Side-chain substitutions in a nanobody designed against a SnoaL-like protein

The target, a SnoaL-like domain-containing protein from Gammaproteobacteria, has the sequence: MAATVTANLSDNLHRALEEHDLNLLLSLYADDADLRVIDQRHPPSTPLELHGKEAITNYFREIFERPLTHRIEEEVVADDHMAFTEACEYADGMRVFCSAMMQLRDGKIVREVDVQAWDETTH

The starting binder, a 117-residue nanobody, has the sequence: QVQLQESGGGLVQPGGSLRLSCAASGSISSLHYMGWYRQAPGKQRELVAAIYRNGVLEYADSVKGRFTISRDNAKNTVYLQMNSLKPEDTAVYYCTAFRNPFSRTYWGQGTQVTVSS

In silico complex, binder last:
Amino acid sequence: MAATVTANLSDNLHRALEEHDLNLLLSLYADDADLRVIDQRHPPSTPLELHGKEAITNYFREIFERPLTHRIEEEVVADDHMAFTEACEYADGMRVFCSAMMQLRDGKIVREVDVQAWDETTH
Amino acid sequence: QVQLQESGGGLVQPGGSLRLSCAASGSISSLHYMGWYRQAPGKQRELVAAIYRNGVLEYADSVKGRFTISRDNAKNTVYLQMNSLKPEDTAVYYCTAFRNPFSRTYWGQGTQVTVSS
Repeated sequence: MAATVTANLSDNLHRALEEHDLNLLLSLYADDADLRVIDQRHPPSTPLELHGKEAITNYFREIFERPLTHRIEEEVVADDHMAFTEACEYADGMRVFCSAMMQLRDGKIVREVDVQAWDETTH
Repeated sequence: QVQLQESGGGLVQPGGSLRLSCAASGSISSLHYMGWYRQAPGKQRELVAAIYRNGVLEYADSVKGRFTISRDNAKNTVYLQMNSLKPEDTAVYYCTAFRNPFSRTYWGQGTQVTVSS
């Protein structure tokens, strides 16, 4: 896998997340990709497991309908893997942080593990 | 868990005004966000306006200066005052709410707004 192919993936991932471009984002995933999410709603003992592009589409559609801004902060690119951290924020300053690890095949994401955390609502 | 009921849609001339209402009921004490999205035929649903629990307001660029969102906490109701309406504002308007960043999003059934002469 050439460095140019992974650089294009990185550019498209940045654009898709920052612009809420669902179609661009989904084009980066293989049809048989798997996504695992661990966060405050899905602890390690019961993670969210999404298998295939349809399930992944439904997950990201709901997220991209939210008025959450997305910014990739740190990024590591290797031959067949990519990792990044993502800082997200709502207009009221509530923050979300995501750390993602992705396995790549032929320039597509085939497996991803996300760990997420966010500020709790307080009263 | 949370029920959202919109009202106030209708047919209006360009330059006219409408006021949408969204009453929330159910388990509403922990809602972080209430707002309005709209969807025109063949288009994706898009943000119009939102009000956060702490009072922060958010508007789409296309409606700034024309639309105003407000909240009546005693009635658990959010309002969207729409002034200077344009044909491009024609859409189904949906009330929406959520509790936290990745919780389920609640949607109302929608109310039609049609701006035409």

The site comprises target residues E62 and E65 in helices, Y90, M94, V96 and W118 in strands, and R41, H42, R66, P67, A91 and D92 in loops. Initially, the binder's CDR1 and CDR2 lie against target P67 and the stretch from Y90 to M94. CDR3 reaches R41, E62, R66 and the strand residues, while the framework meets E65.

Numbering is sequential along each chain, without antibody insertion codes. Every binding outcome is a prediction drawn from a modeled interface, and the structures are likewise computed, not measured. Substitutions are always in the binder, and each design is compared with the working design, the best so far.

Design 1 combines R53Y in CDR2 with S103R in CDR3. For binding to the target, the pair is predicted to be detrimental. Position 53 trades its hydrogen bond to target H123 for simple packing. R103 keeps the backbone hydrogen bond to target R66 but brings a positive charge close to target R41. Either the lost bond or charge repulsion could be responsible.

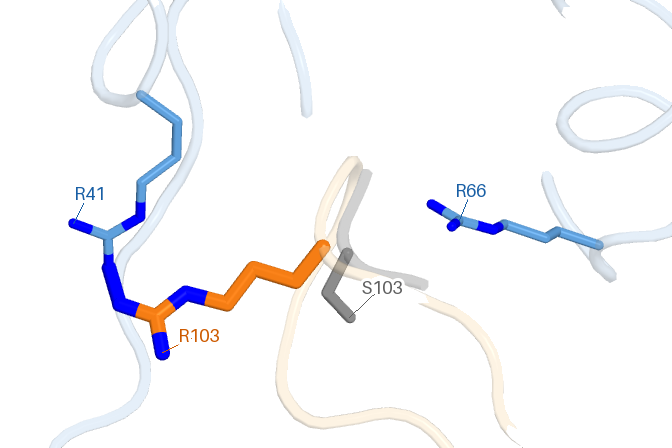
S103R beside target R41 and R66, with the old side chain in gray, the new one in orange and target residues in blue. The close-ups each come from a single predicted structure, whose polar contacts are dashed; the text counts only contacts that most of the models share.

Design 2, the F102Y/T105Q mutant in CDR3, should bind about as well as the working design. Y102 keeps the phenylalanine's contacts and adds target R66 and L68, whereas Q105 gives up the threonine's hydrogen bonds to target E62 and R66. Gains and losses may cancel, and neither substitution is kept.

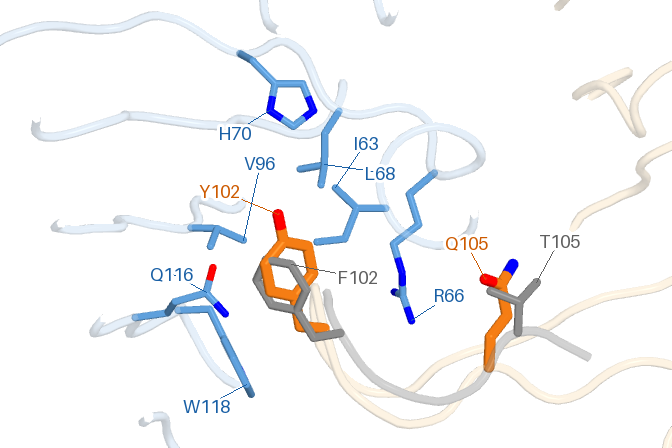
F102Y and T105Q with target I63, R66, L68, V96 and W118.

Design 3 carries Y52K in CDR2 and F102L, and the prediction amounts to a large setback. Previously, Y52 rested against target Y90, A91 and D92, and F102 against I63, V96, Q116 and W118. The mutant cannot be placed reliably on the target, so its contacts cannot apportion the loss.

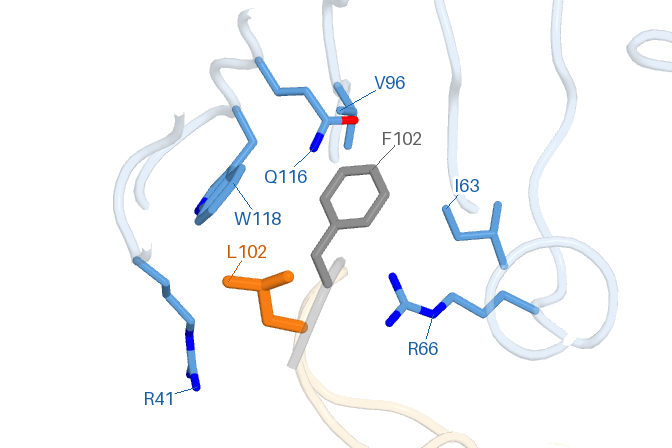
F102L with target R41, I63, V96, Q116 and W118.

Design 4 pairs Y52F with N54D in CDR2, which is expected to be detrimental to binding. Its binding geometry is uncertain. Position 52 loses only a hydroxyl, while position 54, which grazed target D92, becomes acidic. Repulsion between the two aspartates is a plausible but unproven cause.

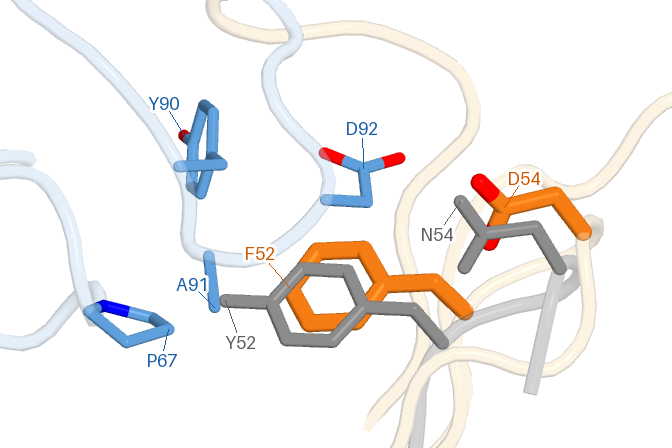
Y52F and N54D with target Y90, A91 and D92.

Design 5, with H32Y in CDR1 and R99Y in CDR3, should bind more avidly than the working design. Y32 preserves the histidine's hydrogen bond to target D92 and its contact with M94, and the larger ring also lies against Y90 and D92. Position 99 has no persistent target contact before or after. The contacts point to Y32, although its effect is not isolated. Both substitutions enter the working design.

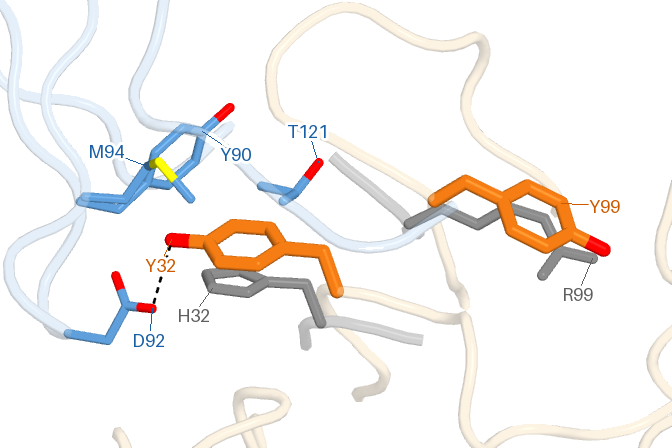
H32Y and R99Y with target Y90, D92 and M94.

Design 6 introduces Y32I alone and is a predicted setback. Isoleucine still touches target M94 but loses Y90 and D92, including the hydrogen bond. Hydrophobicity alone thus seems insufficient here, where tyrosine offers both a broad ring and a polar tip.

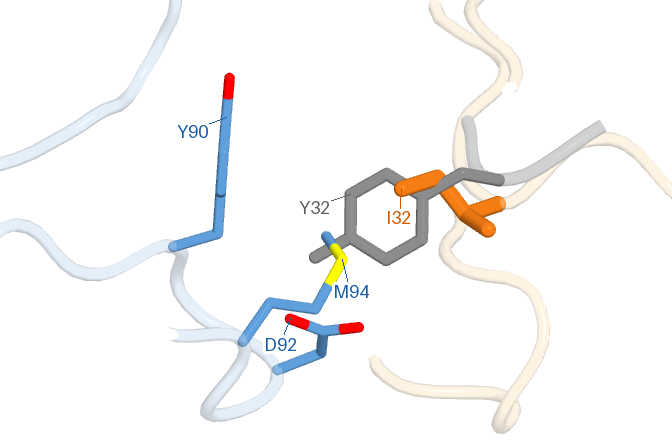
Y32I with target Y90, D92 and M94.

Design 7 combines Y52K with S103A, and is predicted to be strongly detrimental to binding. The ring facing target Y90, A91 and D92 is removed, as is the hydroxyl of a serine that touched R41. No dependable complex emerges. Y52K, shared with design 3, is the likelier cause, despite the acidic target D92 nearby.

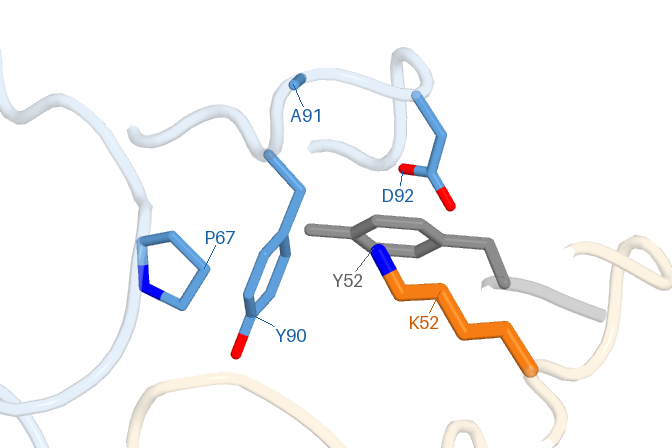
Y52K with target Y90, A91 and D92.

Design 8, with S30Y in CDR1 and S103Y, should bind less avidly than the working design. Neither residue at position 30 engages the target consistently. Y103 retains the backbone hydrogen bond to target R66 but loses the serine's contact with R41. Together with design 1, this suggests that bulk suits position 103 poorly.

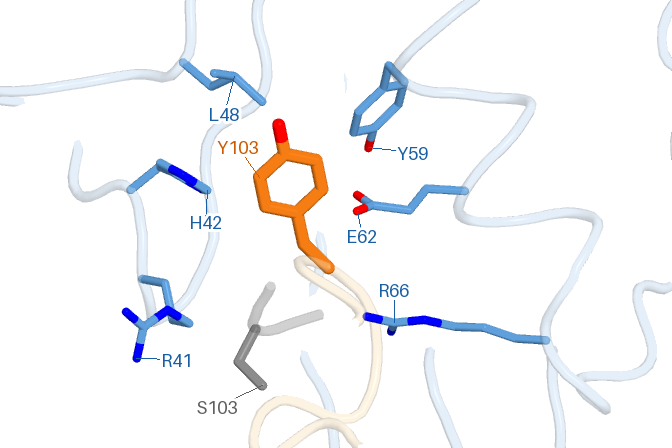
S103Y with target R41, H42, E62 and R66.

Design 9 makes the single CDR3 substitution P101G, a setback in the prediction. Glycine maintains the backbone hydrogen bonds to target R66 and Y90 but forfeits the proline's packing against Y90, M94, V96 and W118. Binder T105 also loses a hydrogen bond to target E62. Leaving this hydrophobic patch uncovered, and perhaps loosening the loop, probably accounts for the result.

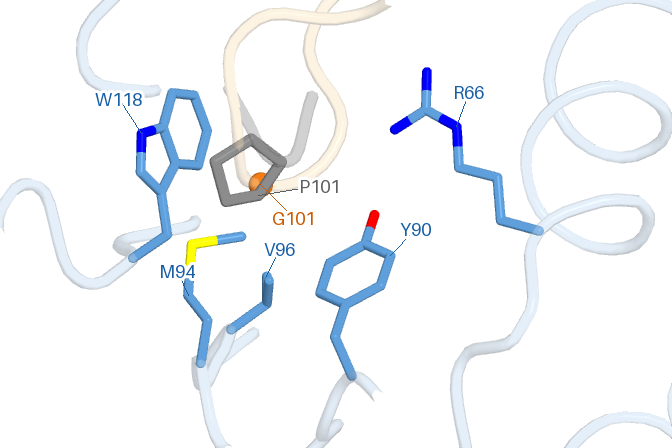
P101G with target Y90, M94, V96 and W118.

Design 10 pairs Y52G with F98M in CDR3, and is expected to be highly detrimental to binding. Both substitutions remove rings that touched target Y90, and F98 also lay against target R66. The model settles on no clear arrangement, leaving the two effects unresolved.

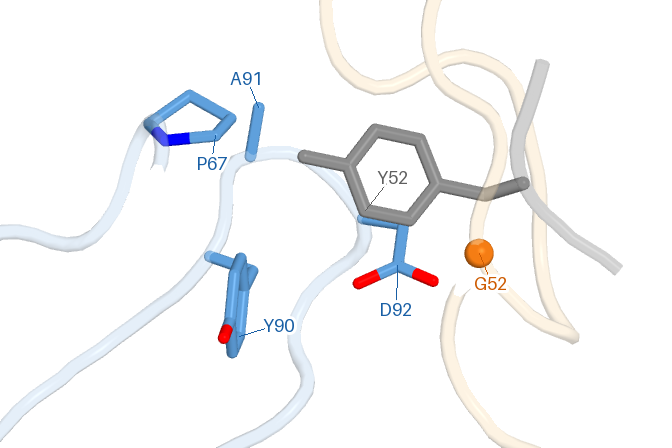
Y52G with target Y90, A91 and D92.

Design 11, with R53I and the CDR3 substitution R104H, should bind less tightly than the working design. I53 rests against target H123, whereas the arginine only brushed T121. Position 104 stays marginally in touch with target E62 and R66. These contacts do not explain the decline.

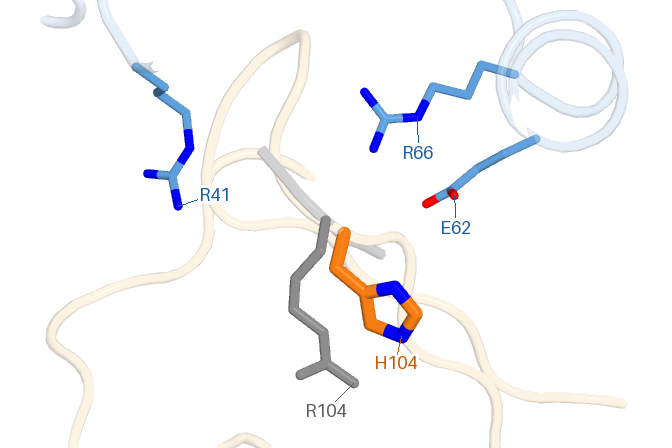
R104H with target R41, E62 and R66.

Design 12 carries Y52T alone, and the computed outcome is a large setback. The tyrosine spanned target Y90, A91 and D92, whereas the threonine variant has no well-defined placement. Losing Y52 is therefore enough to disrupt the modeled interface, probably because a short side chain, even with a hydroxyl, cannot cover the same surface.

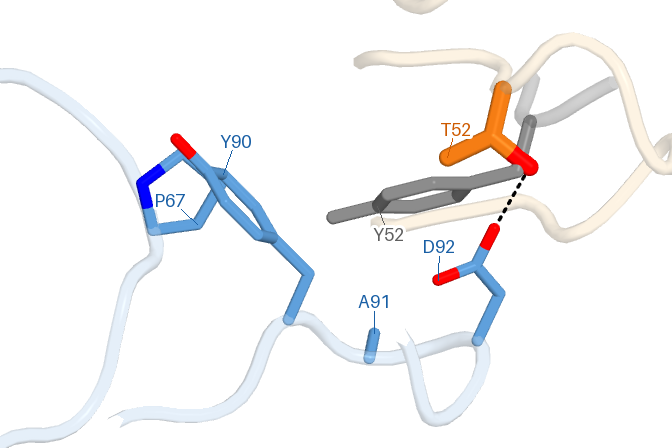
Y52T with target Y90, A91 and D92.

Design 13 introduces Y33F in CDR1, which is predicted to be beneficial for binding. The ring still lies against target P67, and binder framework residue L47 now joins it. Removing the hydroxyl may allow a closer nonpolar fit around the proline. Y33F is carried forward.

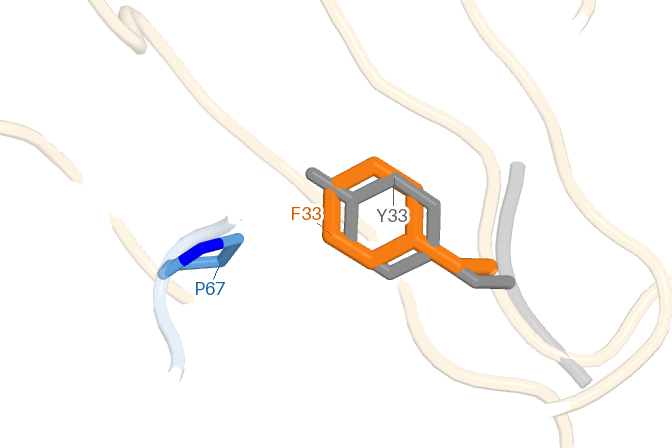
Y33F with target P67.

Design 14, the P101F/S103D mutant, should bind much as the working design does. F101 touches target R41 and W118 but abandons Y90, M94 and V96. D103 exchanges the backbone hydrogen bond to target R66 for a salt bridge with R41. This charge pairing may offset the reduced packing, but neither substitution is retained.

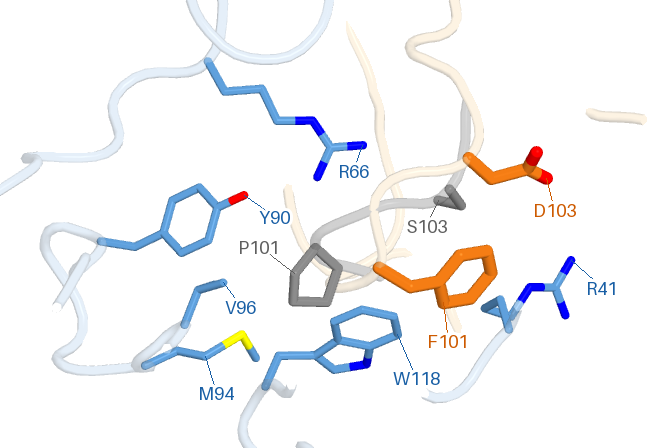
P101F and S103D with target R41, Y90, M94, V96 and W118.

Design 15 combines F102T with S103T, a neutral change by prediction. T102 still touches target V96 and W118 but loses I63, Q116 and the backbone hydrogen bond to R41. T103 keeps the backbone bond to target R66, and binder N100 regains its own. The large ring at 102 appears dispensable, though the working design stays unchanged.

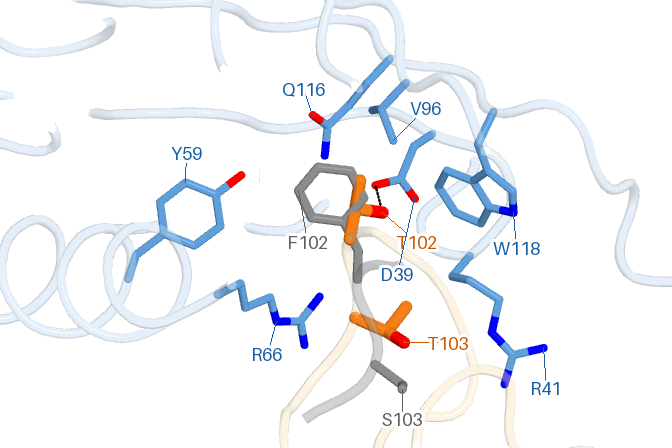
F102T and S103T with target R41, R66, V96 and W118.

Design 16 pairs Y52M with R104Y, and is predicted to be severely detrimental to binding. M52 reaches target A91 and D92 but not Y90, and binder E58 loses contact with target P67 and A91. Position 104 remains peripheral. As in the other nonaromatic variants at 52, the missing ring is the probable cause.

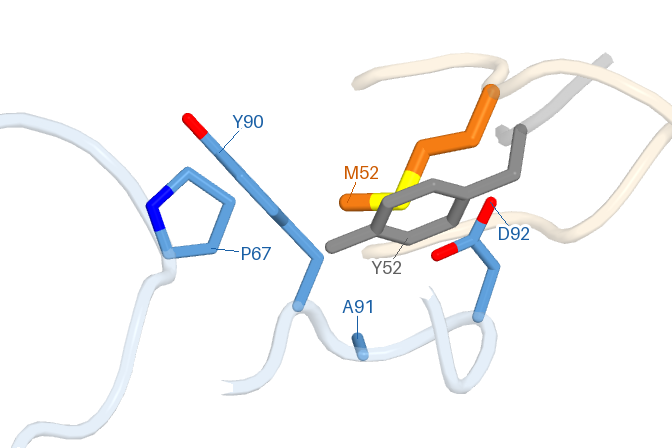
Y52M with target P67, Y90, A91 and D92.

Design 17, the Y52F/V56N mutant in CDR2, should bind roughly as the working design does. F52 preserves contact with target Y90, A91 and D92, and N56 touches D92 as the valine did. The ring at 52 evidently matters more than the hydroxyl. This casts suspicion on N54D in design 4, although the backgrounds differ. Neither substitution is adopted.

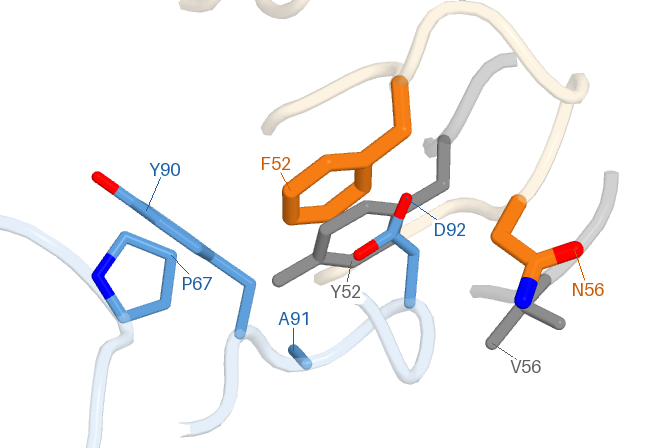
Y52F and V56N with target Y90, A91 and D92.

Design 18 combines F102G with R104P and is a predicted improvement. G102 gives up the phenylalanine's packing and backbone hydrogen bond, only skimming target R41, H42 and W118. P104 makes little contact. Binder W107 gains contact with target E65, while P101 loses its hydrogen bond to target Y90. The contacts do not readily explain the gain, but flexible glycine and rigid proline may together favor a better-fitting CDR3 conformation. Both are kept.

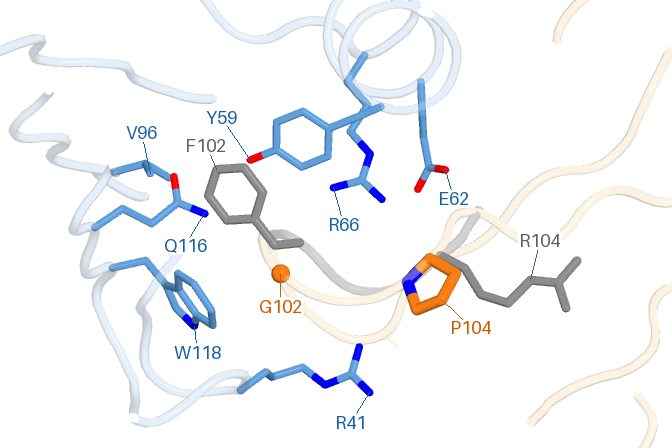
F102G and R104P with target R41, E62, R66, V96 and W118.

Design 18 is the best overall, carrying H32Y, Y33F, R99Y, F102G and R104P. Its interface is modeled with confidence, and it is predicted to bind far better than the starting nanobody. Its sequence is: QVQLQESGGGLVQPGGSLRLSCAASGSISSLYFMGWYRQAPGKQRELVAAIYRNGVLEYADSVKGRFTISRDNAKNTVYLQMNSLKPEDTAVYYCTAFYNPGSPTYWGQGTQVTVSS

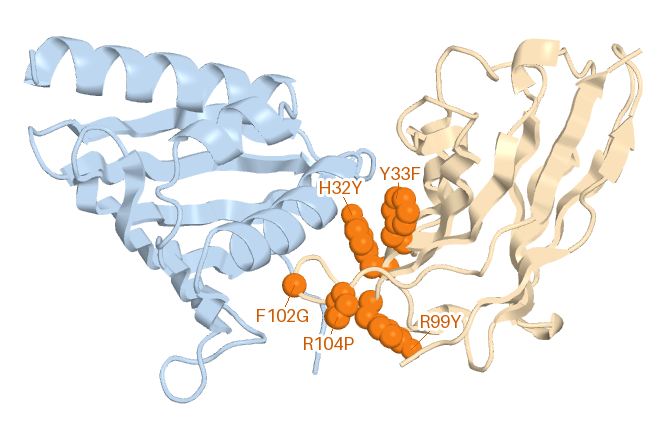
The final complex, with the target in pale blue, the binder in pale orange and side chains differing from the start as orange spheres.

For this target, the predictions favor aromatic residues around target Y90 and D92: tyrosine at binder position 32, and tyrosine or phenylalanine at 52. They favor phenylalanine at 33 against target P67, and proline at 101 over target Y90, M94, V96 and W118, with glycine at 102 and proline at 104 as a pair. The best model also retains binder F98 against target R66 and Y90, hydrogen bonds from T105 to target E62 and R66, and framework Y37 and R45 at target E65, though none of these is tested alone.

The predictions argue most strongly against a nonaromatic residue at 52, and also against isoleucine at 32 and glycine at 101. More tentatively, since the evidence comes from paired substitutions, they disfavor an acid at 54 near target D92 and a bulky or positive residue at 103 near target R41.